Side-chain substitutions in a nanobody against S-adenosylmethionine decarboxylase

The target was S-adenosylmethionine decarboxylase proenzyme from Bacteria candidate phyla, possibly a single domain of it.

Target sequence: MREQALGRHLIVEVFDADPSLLNDAQALEQLLLDAARAAHATVIQSVFHQFSPYGVSGVVVIAESHLAIHTWPEYGYAAIDIFTCGPKMDLDAAIEVIRAGLGGRIFQIEIRRGQGVQSFQCAVGA

Starting nanobody, numbered sequentially along the chain: QVQLQESGGGLVQAGGSLRLSCAASGNTFNLRLMGWYRQAPGKEREFVAAIALSGRAFYADSVKGRFTISRDNAKNTVYLQMNSLKPEDTAVYYCASIPYGYWGQGTQVTVSS

Nothing was tested at the bench, and all structures and effects on binding are computed predictions.

With the starting design as the baseline, the first variant made F58→N and Y59→L in CDR2. F58 had packed against target A38, A93, E96 and V97, while Y59 grazed target R37, A38 and H40. Predicted affinity fell, and the binder could not be placed reliably. A small polar amide probably covered this largely nonpolar patch poorly, although Y59→L may have contributed.

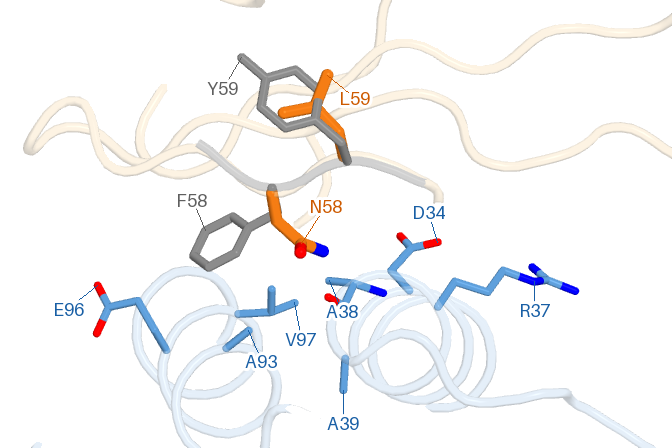
F58→N and Y59→L overlaid on the baseline pose near target A38, A93 and V97, with old side chains gray, new ones orange and target residues blue. These views use one predicted model apiece and draw its polar contacts as dashes; some don't hold up in repeat predictions, and the text doesn't count them.

The next variant combined L33→I in CDR1 with A52→F and R56→H in CDR2. L33 had rested on target V97, A100 and G101. A52 had brushed target E96 and A100, and R56 lay loosely against target D90, D92, A93 and E96. Predicted affinity decreased, leaving the pose uncertain. Phenylalanine may have been too bulky, or histidine too weakly charged for the acidic patch.

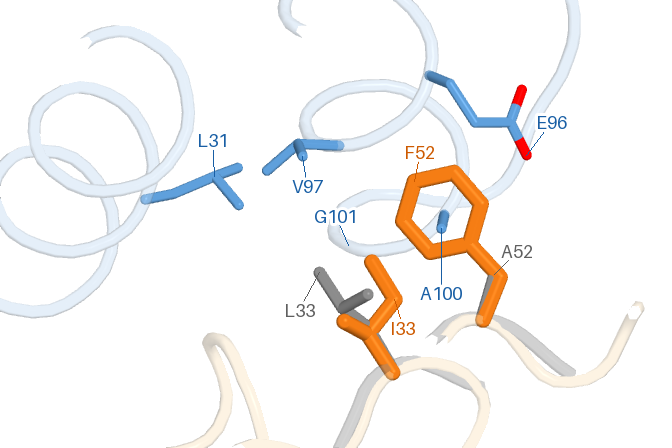
L33→I and A52→F overlaid on the baseline pose beside target E96, V97 and A100.

N30→D in CDR1, R56→S and P99→G in CDR3 came together. N30 had no lasting contact, R56 skirted the acidic patch, and P99 packed on target L21, A27 and G101. Predicted affinity fell, and no dependable pose emerged. Glycine may have loosened CDR3, while the other substitutions made the binder more negative near an acidic surface.

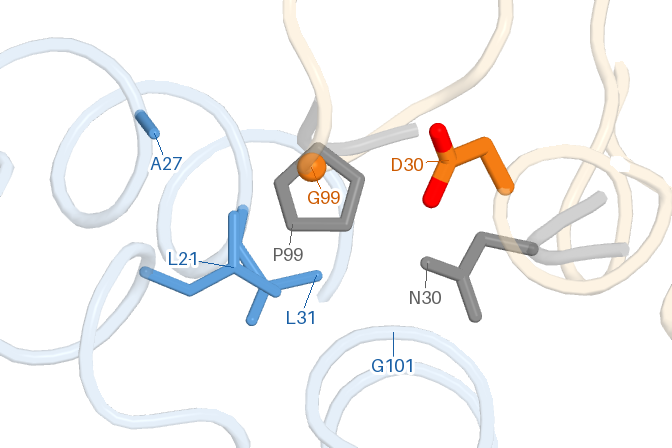
P99→G and N30→D overlaid on the baseline pose, with target L21, A27 and G101.

R32→F in CDR1 was paired with R56→N. R32 had hydrogen-bonded to the backbone of target A100, G101 and L102, whereas R56 touched the target only lightly. The pair lowered predicted affinity and left the placement unresolved. Exposed carbonyls at a helix end favor hydrogen-bond donors, and the phenylalanine side chain has none, which may explain part of the loss.

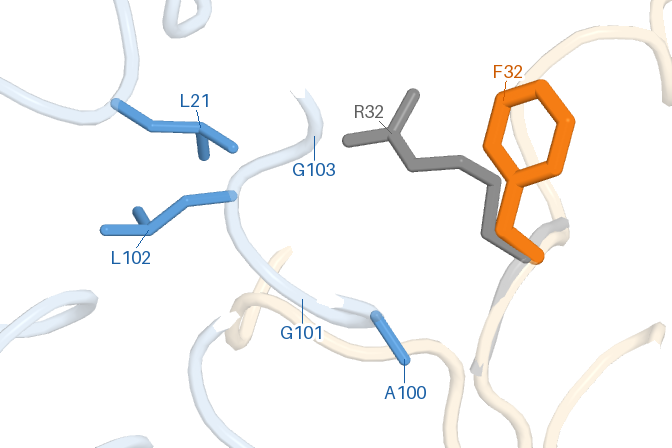
R32→F overlaid on the baseline pose near target A100, G101 and L102.

I98→N changed a CDR3 residue that had only grazed target L31, D34 and G101. Predicted affinity decreased, with no trustworthy pose. Since the substitution stood alone, it suggested that even this light contact, or the loop shape behind it, benefited from a nonpolar side chain.

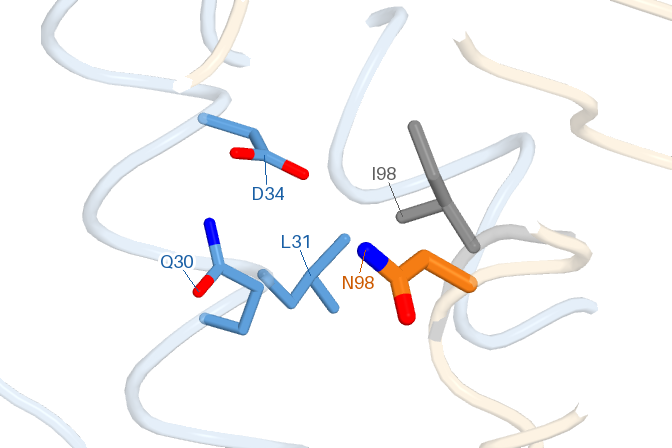
I98→N beside target Q30, L31 and D34.

Another variant carried R32→Y, F58→Y and I98→L, altering the backbone-binding arginine, the ring over target A38 and V97, and the light contact with target L31. Predicted affinity fell, and the binding mode was uncertain. The substitutions at 58 and 98 were conservative, making the lost arginine a plausible but unproven cause.

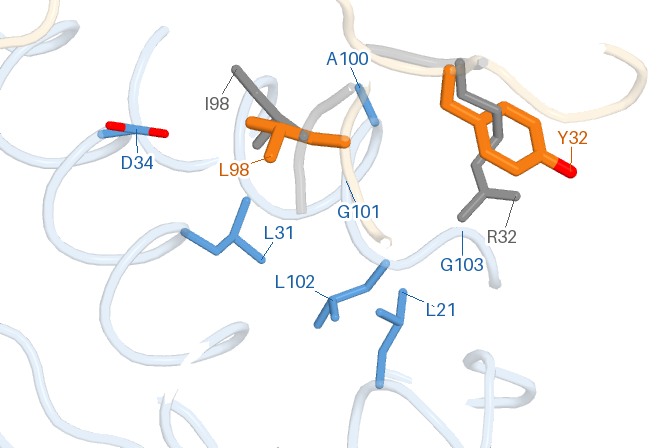
R32→Y and I98→L overlaid on the baseline pose near target L31, D34 and A100 to G103.

L33→K, F58→Y and Y59→M replaced the side chains lying on target V97 and A100, on target A38 and A93, and loosely against target H40, respectively. Predicted affinity decreased, and no convincing complex resulted. Burying lysine's charge against a nonpolar helix face would probably be costly, as might burying tyrosine's hydroxyl.

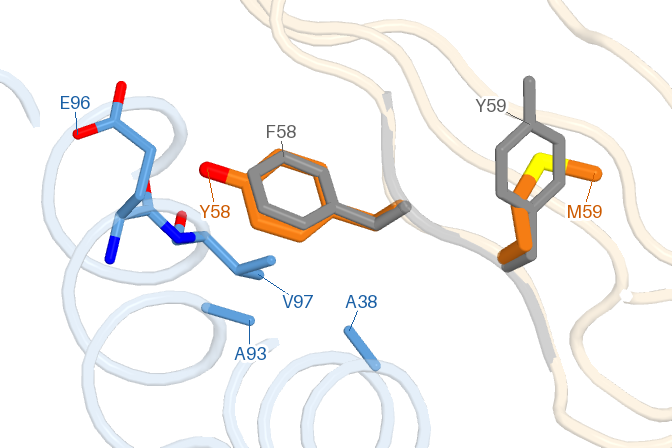
F58→Y and Y59→M overlaid on the baseline pose, with target A38, A93, E96 and V97.

F58→L and Y59→F were joined by Y100→R in CDR3. Besides the CDR2 contacts around target A38, this affected a tyrosine that hydrogen-bonded to target D18 and packed on target D18 and L21. Predicted affinity fell without a clear pose. Leucine may have covered less surface than the ring at 58, but the effects could not be separated.

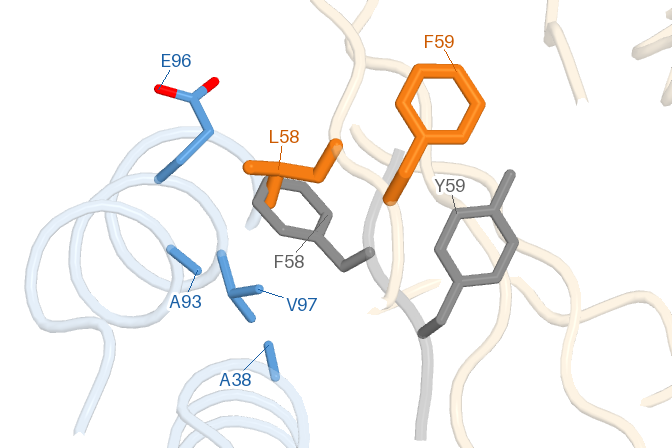
F58→L and Y59→F near target A38, A93, E96 and V97.

L33→P and R56→K altered the leucine on target V97 and A100 and the arginine near target D90 and D92. There was a decrease in predicted affinity, and the pose was unreliable. Lysine kept the charge, so suspicion fell more on proline, which can distort a strand.

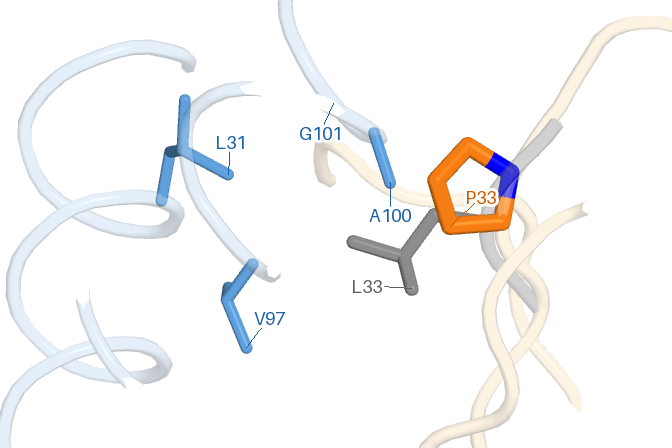
L33→P overlaid on the baseline pose beside target V97, A100 and G101.

L33→A and F58→V shortened side chains that had both packed on target V97. Predicted affinity fell, and the binder found no well-defined position. Both replacements were nonpolar, suggesting that hydrophobic character was insufficient without the size to reach the target.

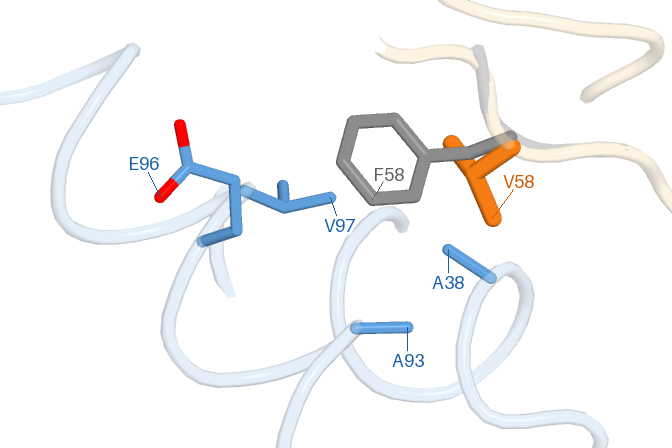
F58→V overlaid on the baseline pose near target A38, A93 and V97.

R32→P was combined with Y100→R, replacing the hydrogen-bond partners of the target backbone at A100 to L102 and of target D18. Predicted affinity decreased, and the arrangement remained doubtful. Proline cannot donate hydrogen bonds and restricts the loop, so it could have accounted for the loss whatever arginine did at 100.

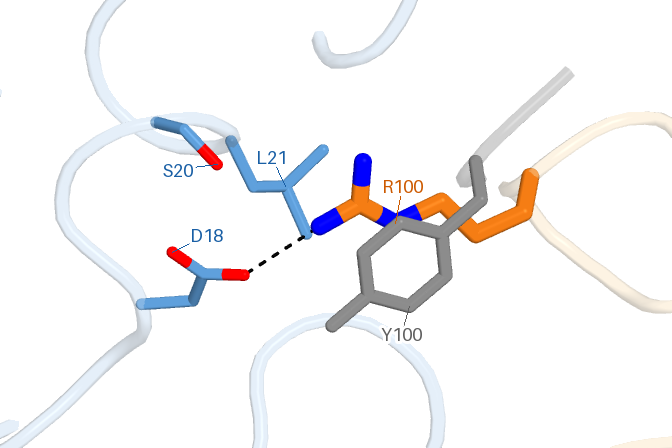
Y100→R beside target D18, S20 and L21.

R32→V, L33→F and F58→M changed residues spread along the target helix from A93 to L102. Predicted affinity fell, again with no secure pose. Valine could not reproduce arginine's hydrogen bonds, and the other substitutions may have disturbed the neighboring packing.

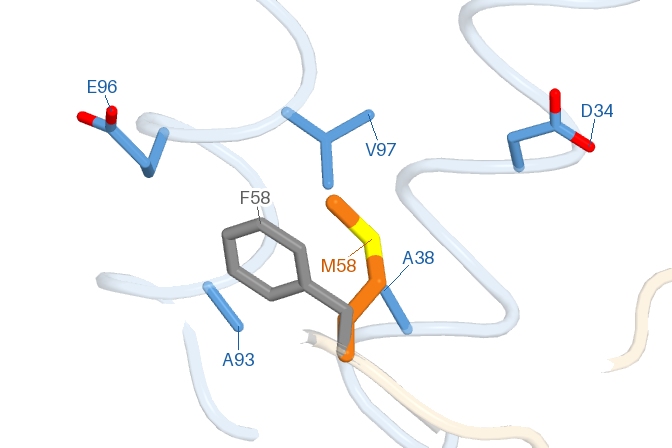
F58→M overlaid on the baseline pose, with target A38, A93, E96 and V97.

G101→R changed a binder CDR3 residue that had no steady contact with the target. Predicted affinity rose, and this variant became the baseline. The arginine made no steady contact either, while R32 lost its bond to target L102, L33 its packing on target G101, and Y100 its packing on target L21. The contacts did not explain the gain.

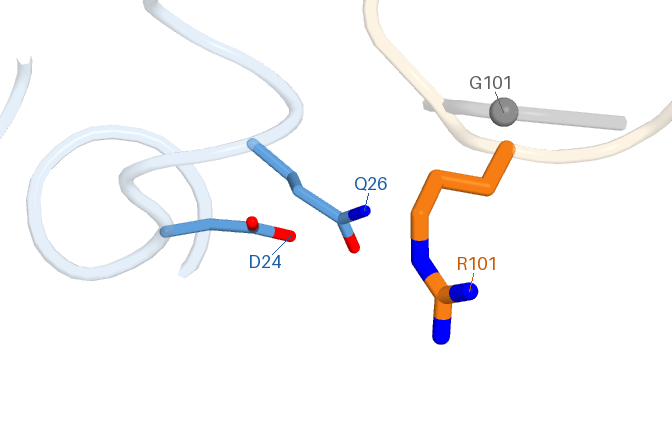
Binder G101→R with target D24 and Q26.

On this baseline, L33→I, I98→Y and P99→N were made together. L33 had packed on target V97 and A100, I98 had grazed target L31 and D34, and P99 had rested on target L21 and A27. Predicted affinity fell sharply, and no reliable pose was found. Losing proline's rigid, nonpolar ring beside a bulkier residue at 98 may have disrupted CDR3.

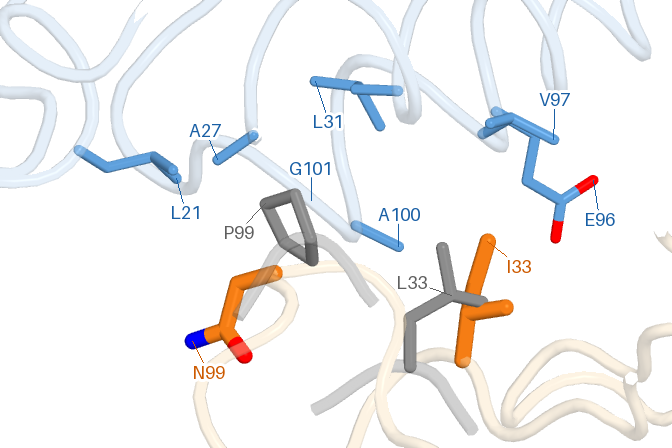
P99→N and L33→I near target L21, A27, V97 and A100.

R32→Y, I98→M and P99→F replaced the arginine bonded to the backbone of target A100 and G101 and the CDR3 pair facing target L21, A27 and L31. The decrease in predicted affinity was large, and the placement was uncertain. Both new CDR3 residues were hydrophobic, so shape there, or the missing arginine, probably mattered.

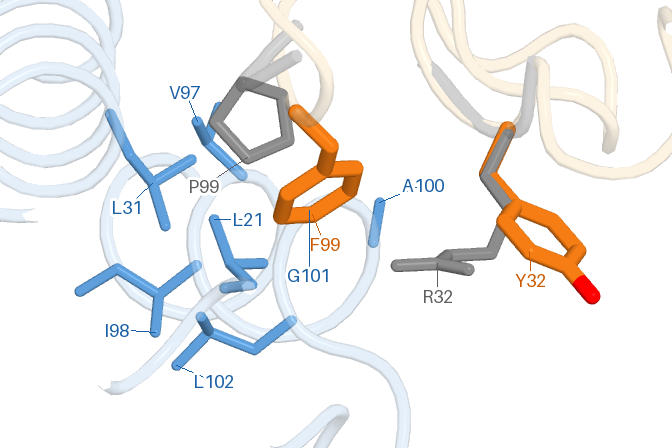
P99→F and R32→Y overlaid on the baseline pose near target L21, L31 and A100 to L102.

Y59→H was paired with Y100→R. Y59 had brushed target R37, A38 and H40, and Y100 had no steady contact in this baseline. Predicted affinity increased, and both substitutions were carried forward. R100 formed a salt bridge with target D18, hydrogen-bonded to target S20 and packed on target L21, while H59 merely grazed target H40. Arginine, with a charged tip on a nonpolar stem, was the likelier contributor. Its earlier losses had come on a different baseline, alongside substitutions of F58 or R32.

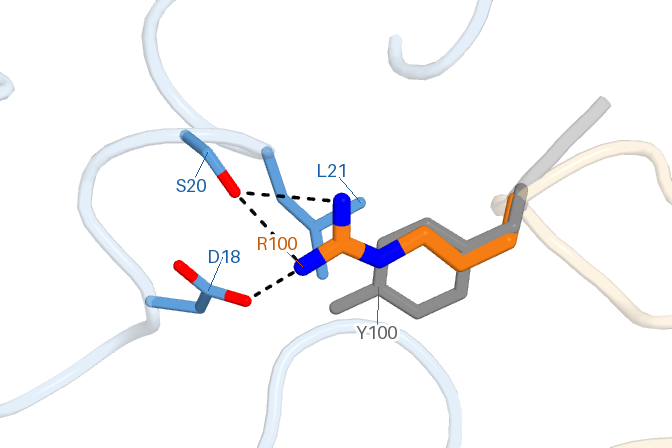
Y100→R with target D18, S20 and L21.

The next variant made F29→S in CDR1, A52→I and the reversion R101→G. Neither F29 nor R101 had a steady contact, and A52 just reached target A100. Predicted affinity rose greatly, giving a new baseline. I52 packed on target A100, while S29 and binder G101 stayed out of steady contact. Elsewhere R56 gained a salt bridge to target D90 and I98 packed on target Q30 and L31, although F58 lost target E96 and R100 lost its bond to target S20. Isoleucine may have filled a gap and settled the interface, but its effect was not isolated.

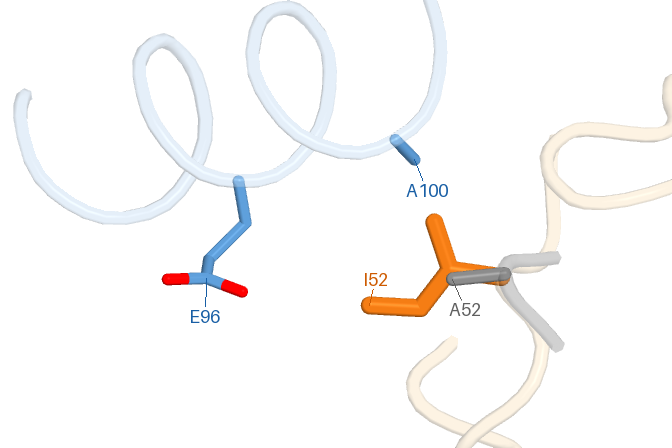
A52→I beside target E96 and A100.

L53→T changed a CDR2 residue with no lasting target contact. Predicted affinity was essentially unchanged, and the baseline was kept. Threonine also made no steady contact, consistent with a position outside the interface. R100 regained its hydrogen bond to target S20, without evident benefit.

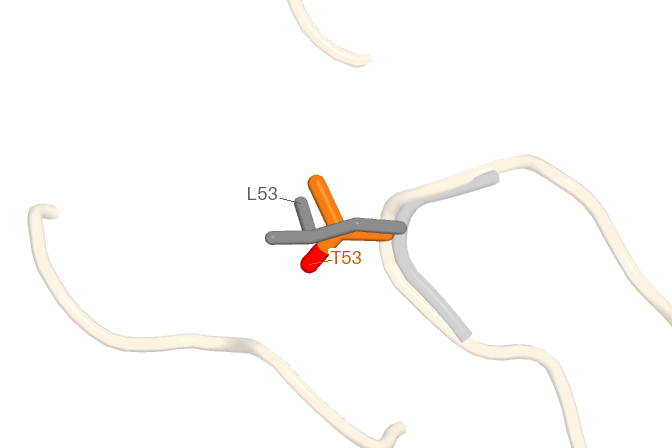
L53→T, with no target residue near enough to be drawn.

R56→S replaced an arginine that now formed salt bridges with target D90 and D92. Predicted affinity fell steeply, and the baseline stood. Serine made no steady contact, presumably being too short to reach the aspartates and having no charge to attract them. Made alone, this substitution tied the loss to position 56.

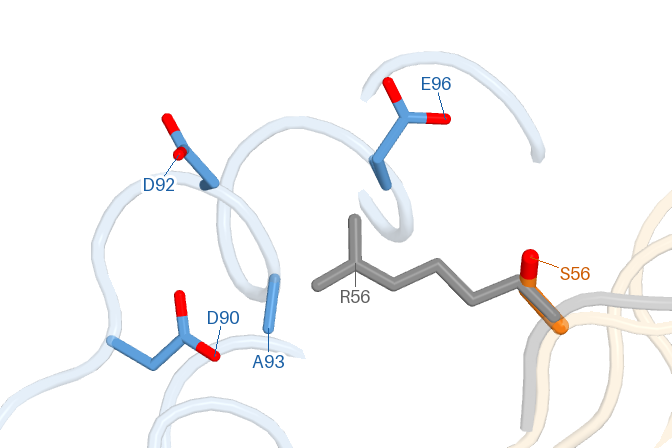
R56→S near target D90, D92, A93 and E96.

The best design carried F29→S, A52→I, Y59→H and Y100→R. Its modelled interface was confident, and its predicted affinity was far above that of the starting design.

Final sequence: QVQLQESGGGLVQAGGSLRLSCAASGNTSNLRLMGWYRQAPGKEREFVAAIILSGRAFHADSVKGRFTISRDNAKNTVYLQMNSLKPEDTAVYYCASIPRGYWGQGTQVTVSS

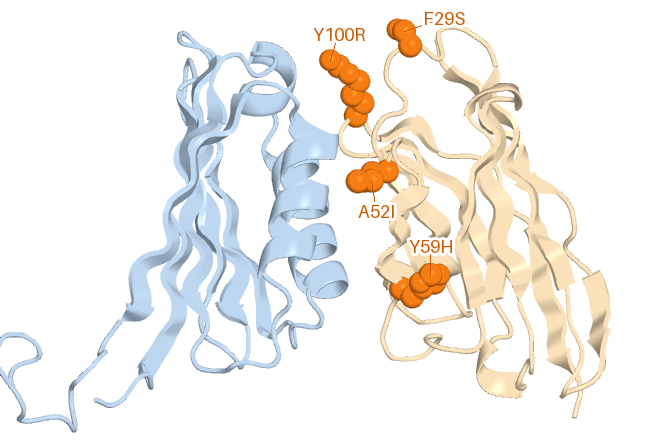
The final complex, with the target pale blue, the binder pale orange and side chains that differ from the start as orange spheres.

The predictions favored nonpolar side chains of suitable size against the target's helices: L33 and I52 on target A100, F58 on target A38, A93 and V97, I98 on target Q30 and L31, and P99 on target L21, A27 and G101. Around them they favored arginines, with R56 at target D90 and D92, R100 at target D18, and R32 at the backbone of target A100 and G101. Framework residues, never varied, completed the interface: Y37 hydrogen-bonded to target D34, F47 packed on target D34 and R37, and D61 hydrogen-bonded to target H40.

The clearest predicted liabilities, each tested alone, were serine in place of R56 and asparagine in place of I98. Replacing R32, L33, F58 or P99 also always lowered predicted affinity, though only in combinations, so the case for keeping each one was less direct.